The target is a bacterial cyclophilin TM1367-like domain-containing protein.

Target sequence: MIEPGKLVRVKIGDLTLNAELYRSDAAEDFWESLPQSGTVNRWGQEVYAAIPLQLEPTAEDREVVFVGELAYWPPGSALCVFWGPTPASRSPEEIRAASKVIPLGRLRIVPTPDLDSSQAGDTITVERAE

Starting antibody Fv, numbered sequentially along each chain: VH: QVQLKESGPGLVAPSQSLSITCTVSGFSLTDYIVNWVRQPPGKGLEWLGMILTDGIATYNSALKSRLSISKDNSKSQVFLKMNSLHTDDTARYYCARLSYKGLDYWGQGTTLTVSS VL: DIQMTQSPASLSASVGETVTITCRASGNINNDLAWYQQKQGKSPQLLVYYANNLADGVPSRFSGSGSGTQYSLKINSLQPEDFGSYYCQHQTITSWTFGGGTKLEIK

A model of the two together, with the target as the first chain:
């Protein structure tokens, strides 16, 4: 029996999204650290924000990520949300972080136009959903 | 402390090859992309290419046939090679670190003169 | 490839003046644009990233703006240390091109 993933609510400015966390130790540590808040920065079709959390590298860390993926970027202690190409991407179909990120989960719905409207300086928050 | 430092041959004859080394400290090449940029005397900046953290490089399309970028993560070194040099390749060559904030740290640059 | 047209190529201004430098991209670059300052004989330094965010340590008299294909760098109340060259750069996925530069000289 597969247990449901842990559900979180992600707010970026006025945009509210639901995401499901992976069943990894890193995702569990992230869950235990919630709520988290930070100031948004943009990098192509990605937002990231420094958060007060230190996660250990894992064997599952990767540069190429999935559409709607939440991840942690260790060099900046940053929560990242990806929904499309970044400056590091090599093609329009590739979603690539600046360096290896620790996968945390995925958005349930990826509203690209709304995400594209997010601005540096917005607040991102992540909290546990029921 | 983040630092980048370029070293190269200084003077090279036309038709020869260039090899420049960027030695970095204060960060890991597995965490940050490194770019190469050049500046001919009295002219503007020209992007040459970059090497991604996994070792894949991308290049300025106009120069791609002559360029090769590689790195050695354990030595903290990035290498720029350019073949078939012309006098037009005379420039100051920089390496720079790419973060989410852009090219945030630059080396001092090294001058290459292509002359007989 | 996306081309960057930066203007003016040179600009003379006095301390205390306000100046604006512009970059036009040949296609939409979605705010993936940075501004750099290069003082005579020195390496470039990042001023602005993602069109309108100041890099660490950059004075608030600098500001970036724009969207789509049109972008500007504004310097309010010029100081002696602001004279030098300025470059925009777009950072879209297949092409990383600098503008031609703007040399800002003291009048």

All structures and binding effects here are computed predictions, with no experimental measurements behind them.

Problem: How does predicted binding shift, if at all, with VH L98I and VH Y100K?

Solution: It shifts sharply upward, and this candidate becomes the parent sequence. The starting antibody has no reliable modelled placement. Now, in CDR-H3, VH Lys100 rests against the target's Trp43, Tyr48, Trp73 and Ala98 and forms a salt bridge with its Glu46. Lysine plausibly suits this site, offering a hydrocarbon stem to the rings and a positive tip to the acid. VH Ile98 makes no lasting contact, though this candidate cannot separate the two mutations.

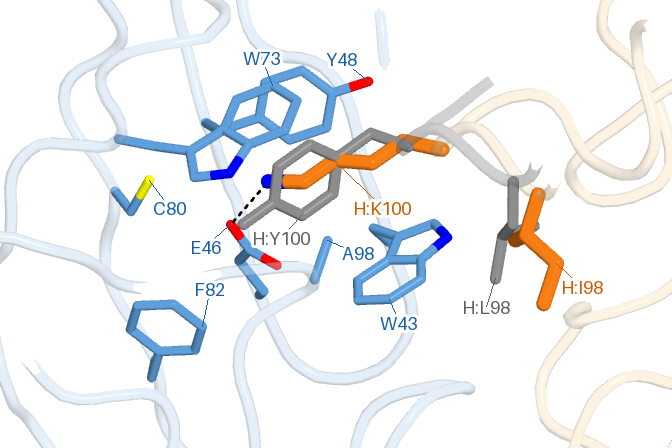
VH Y100K and L98I, with target Trp43, Glu46, Tyr48 and Trp73; old side chains are gray, new ones orange and target residues blue. Only one of the repeated predictions is pictured each time, with dashes for its possible hydrogen bonds; a bond that most other predictions lack is treated as absent in the text.

Problem: With VL Y50W, would the binder hold the target more firmly?

Solution: No, it is predicted to hold less firmly, so the parent stays. In CDR-L2, VL Tyr50 both touches and hydrogen-bonds to target Arg42. Tryptophan keeps only the touch, and VL Asp32 also loses its hydrogen bond to the backbone of target Gly44. Those lost bonds may explain the decline here.

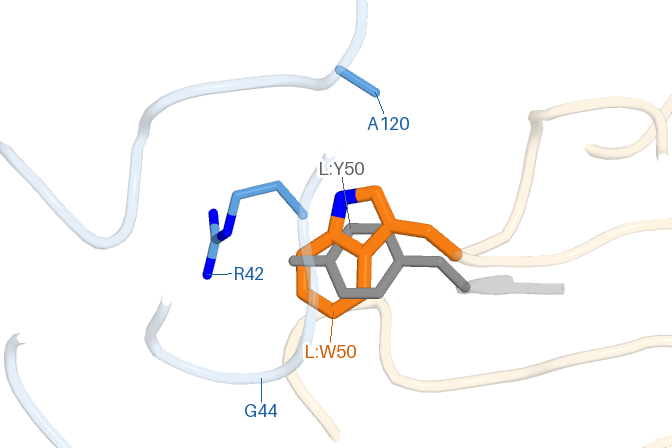
VL Y50W, with target Arg42, Gly44 and Ala120.

Problem: Is VL Q91D likely to harm binding?

Solution: Yes, the predicted harm is large, and the mutation is dropped. VL Gln91 in CDR-L3 lies against Pro87 in a target loop. With aspartate, the complex cannot be modelled confidently. A shorter, charged side chain is probably a poor neighbour for a nonpolar proline ring.

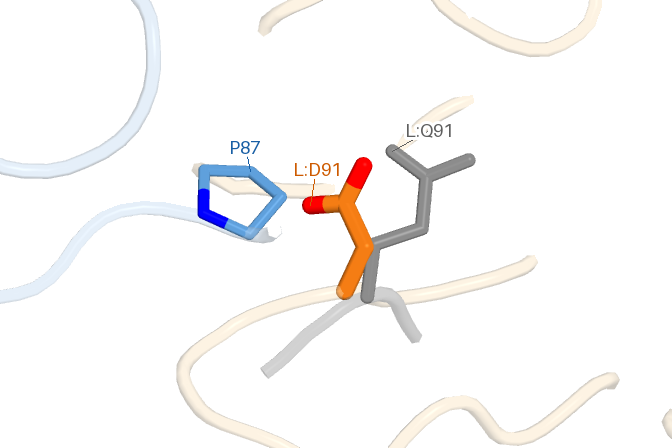
VL Q91D, with target Pro87.

Problem: Would you expect VH L52I to destabilise the complex?

Solution: Yes, it is predicted to be much less stable, so leucine stays. VH Leu52 in CDR-H2 nestles against target Arg90 and Arg96, whereas the candidate finds no dependable placement. Isoleucine is the same size but branches nearer the backbone, which suggests that shape matters here.

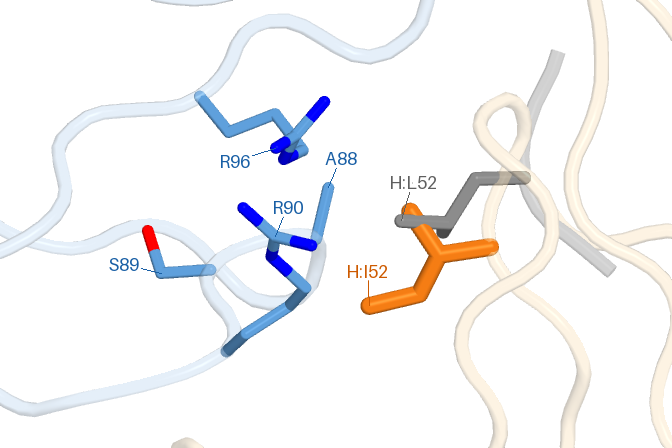
VH L52I, with target Ala88, Arg90 and Arg96.

Problem: What does VL I93L do to predicted binding?

Solution: Binding shifts upward, giving a new parent sequence. VL Ile93 in CDR-L3 touches the target's Pro85, Ser91 and Pro92. Leucine keeps the last two and trades Pro85 for Ser89. It may sit more comfortably along this loop, although the contacts alone do not show why.

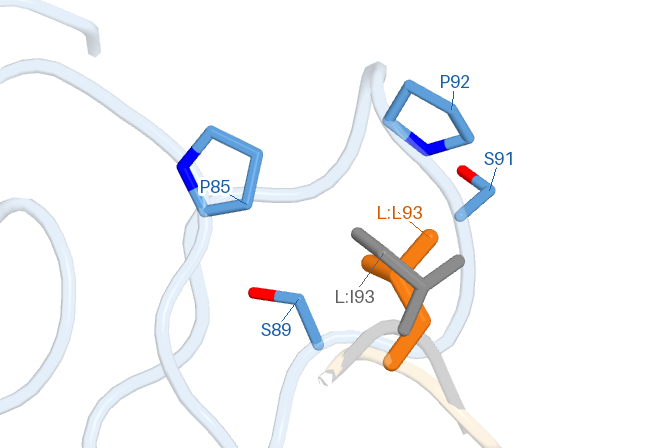
VL I93L, with target Pro85, Ser89, Ser91 and Pro92.

Problem: Would VH M50Y, I56Q and K100A, together with VL T94W, tighten the grip?

Solution: No, the predicted grip is far weaker, and none is kept. The model no longer settles on a binding arrangement. Alanine cannot reproduce the salt bridge or aromatic contacts of VH Lys100. VH Ile56 and VL Thr94 both meet target Arg90 in the parent, while VH Met50 has no consistent contact. Any of the four mutations could contribute.

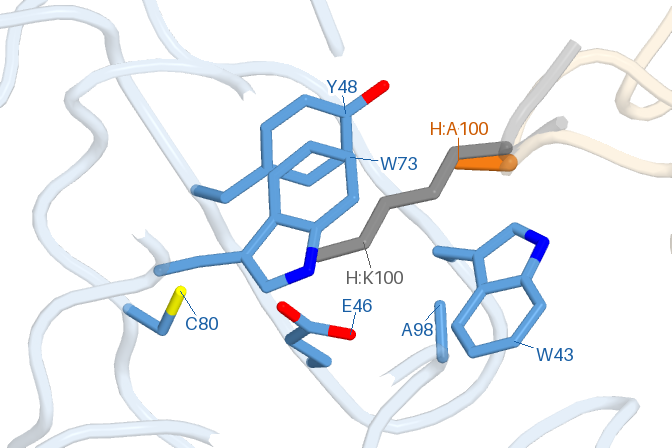
VH K100A laid onto the parent's pose, with target Trp43, Glu46, Tyr48 and Trp73.

Problem: Are VH T58N and VL D32N likely to be harmful?

Solution: Yes, the pair is predicted to be very harmful and is discarded. VH position 58 in CDR-H2 loses its contact with target Arg90, and VL Leu93 loses target Ser89. In CDR-L1, VL Asn32 keeps aspartate's hydrogen bond to the target's Gly44 backbone, but gives up its charge. These modest changes do not fully explain so large a drop.

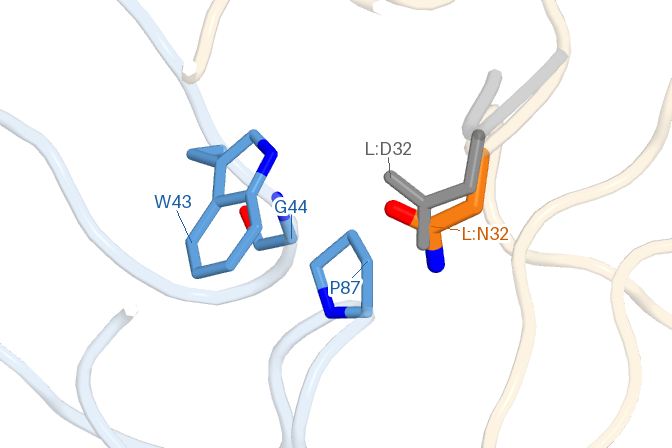
VL D32N, with target Trp43, Gly44 and Pro87.

Problem: Should we expect VH D54A to destabilise the complex?

Solution: Yes, predicted stability falls steeply, and the parent stands. VH Asp54 in CDR-H2 forms a salt bridge with target Arg96 but also sits near the like-charged target Glu63. Alanine removes both attraction and repulsion, and no convincing pose remains. The salt bridge appears to be worth more than the repulsion costs.

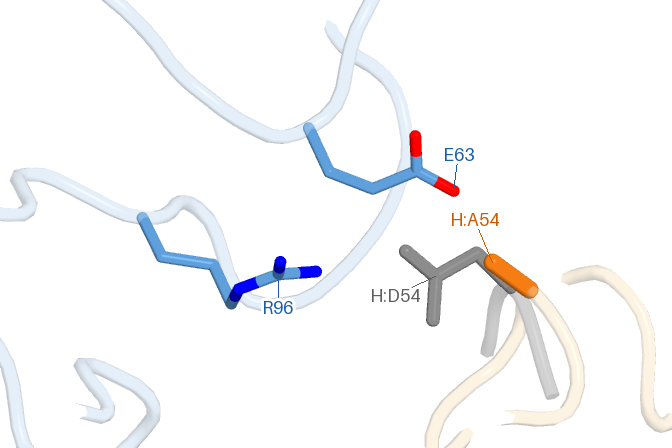
VH D54A laid onto the parent's pose, with target Glu63 and Arg96.

Problem: Which way does predicted binding move with VH K100Y?

Solution: It moves far downward, so lysine stays. Tyrosine touches all the same target residues and hydrogen-bonds to Glu46 and, through a backbone contact, to Trp43. Being neutral, however, it cannot form the salt bridge. This lone reversal suggests that the charge matters, and that lysine drove much of the first candidate's gain.

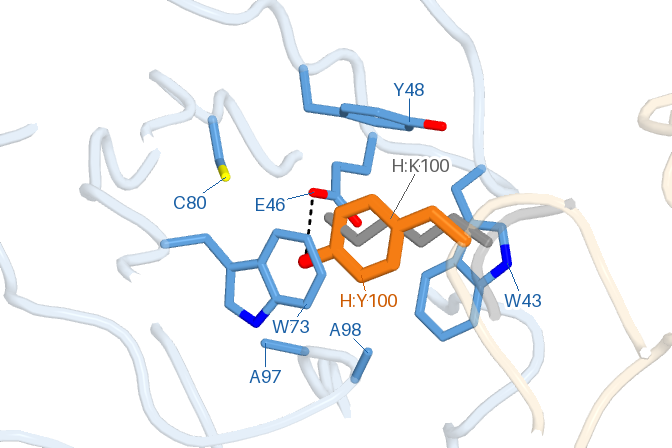
VH K100Y, with target Trp43, Glu46, Tyr48 and Trp73.

Problem: Would the binder hold on more firmly with VH K100D?

Solution: No, it is predicted to hold far less firmly, leaving the parent unchanged. The candidate has no trustworthy pose. Aspartate would bring a negative charge toward target Glu46, and it lacks lysine's long stem for the surrounding rings.

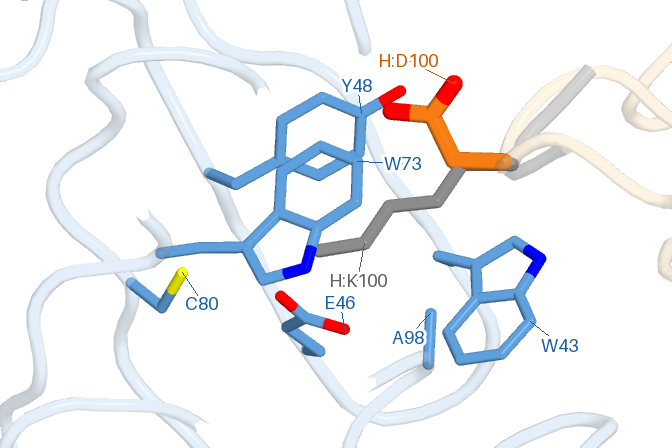
VH K100D laid onto the parent's pose, with target Trp43, Glu46, Tyr48 and Trp73.

Problem: Is combining VH I33Y and VH D54W likely to hurt binding?

Solution: Yes, the predictions show severe harm, and both are set aside. VH Ile33 in CDR-H1 only grazes target Ala88 and Ala98, while VH Asp54 pairs with target Arg96. With two bulky rings in their place, the model cannot dock the binder reliably. Losing the salt bridge is a plausible cause, but crowding could also contribute.

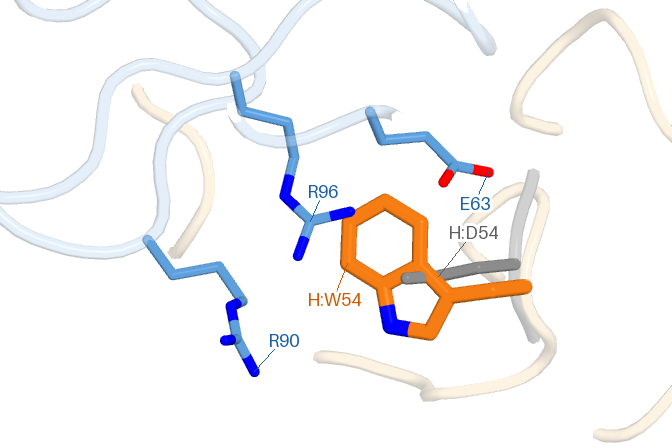
VH D54W laid onto the parent's pose, with target Glu63, Arg90 and Arg96.

Problem: Would you expect VH D31N and K100R, plus VL Y50F and W96F, to destabilise the complex?

Solution: Yes, predicted stability declines, and the parent is retained. VH Asn31 preserves the contacts with target Pro75 and Ser99. VH Arg100 keeps the salt bridge and aromatic neighbours but loses target Ala98. Both VL phenylalanines keep their nonpolar contacts yet lack hydrogen-bonding groups: position 50 loses its bond to target Arg42, and position 96 its bond to the target's Pro87 backbone. No single loss can be blamed.

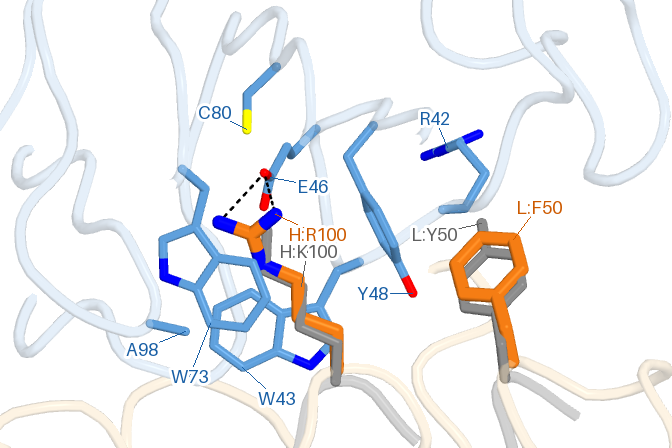
VH K100R and VL Y50F, with target Arg42, Trp43, Glu46, Tyr48 and Trp73.

Problem: How does predicted binding respond to VH T53F and VL L93R?

Solution: It shifts far downward, and neither is carried forward. The candidate's placement becomes uncertain. VH Thr53 in CDR-H2 touches target Ser99 and hydrogen-bonds to target Glu63, a bond phenylalanine's ring cannot make. Arginine puts a long, charged side chain where VL Leu93 meets the target's Ser89, Ser91 and Pro92. Either could be responsible.

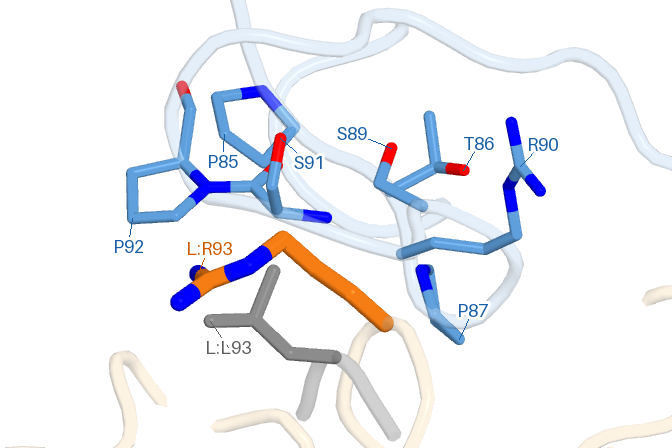
VL L93R laid onto the parent's pose, with target Ser89, Arg90, Ser91 and Pro92.

Problem: With VH I56L and I98L, plus VL Y50W and L93N, would the binder hold more firmly?

Solution: Yes, it is predicted to hold more firmly, and all four are kept. VH Leu56 retains target Arg90, and the restored VH Leu98 brushes target Trp43. VL Trp50 lacks tyrosine's hydrogen bond but touches both Arg42 and Gly44 on the target. VH Ile33 and Leu52 now sit against target Ala88. Meanwhile, VL Asn93 has no lasting contact, and VL Trp96 loses its hydrogen bond to the target's Pro87 backbone. The added packing may outweigh these losses, but no one mutation earns the credit. Since VL Y50W fares worse alone, its effect may depend on context.

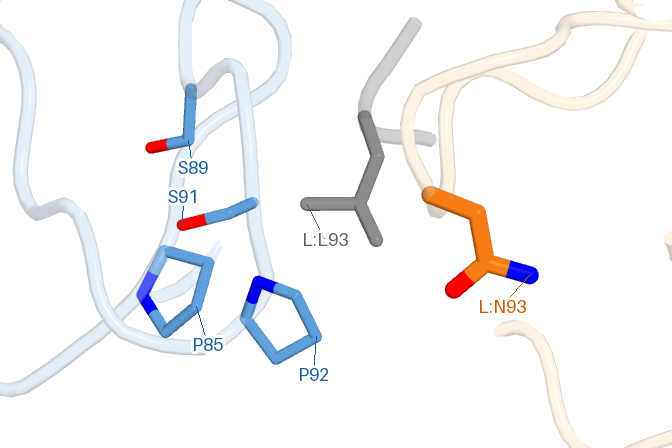
VL L93N, with target Pro85, Ser89, Ser91 and Pro92.

This last candidate is the best overall, with a confidently modelled interface and far better predicted binding than the start. It carries VH I56L and Y100K, and VL Y50W and I93N.

Final sequence: VH: QVQLKESGPGLVAPSQSLSITCTVSGFSLTDYIVNWVRQPPGKGLEWLGMILTDGLATYNSALKSRLSISKDNSKSQVFLKMNSLHTDDTARYYCARLSKKGLDYWGQGTTLTVSS VL: DIQMTQSPASLSASVGETVTITCRASGNINNDLAWYQQKQGKSPQLLVYWANNLADGVPSRFSGSGSGTQYSLKINSLQPEDFGSYYCQHQTNTSWTFGGGTKLEIK

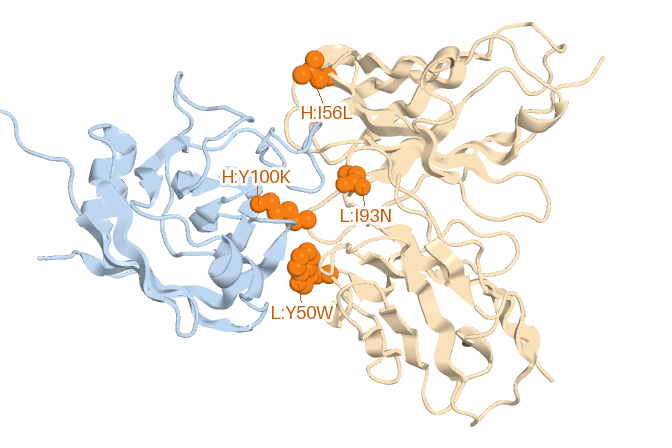
The whole final complex, with the target pale blue, the binder pale orange and side chains that differ from the start as orange spheres.

For this target, the predictions favor a long, positive side chain at VH 100, with lysine the best tried, lying among the target's Trp43, Tyr48 and Trp73 and pairing with its Glu46. In CDR-H2, they favor leucine at VH 52, a small hydrogen-bond donor at VH 53 for target Glu63, and an acid at VH 54 for target Arg96.

Around these anchors, VH Ile33 meets target Ala88, while VH Leu56, VH Thr58 and VL Thr94 surround target Arg90. VL Gln91 and Trp96 cover target Pro87, and an aromatic ring at VL 50 faces target Arg42. Direct contact from VL 93 appears dispensable.

The predictions argue against tyrosine or an acid at VH 100, removing the acid at VH 54, isoleucine at VH 52 and aspartate at VL 91. Bulky rings at VH 33, 50, 53 and 54 or VL 94 also warrant caution, though they fare poorly only in combinations that leave their individual effects unknown.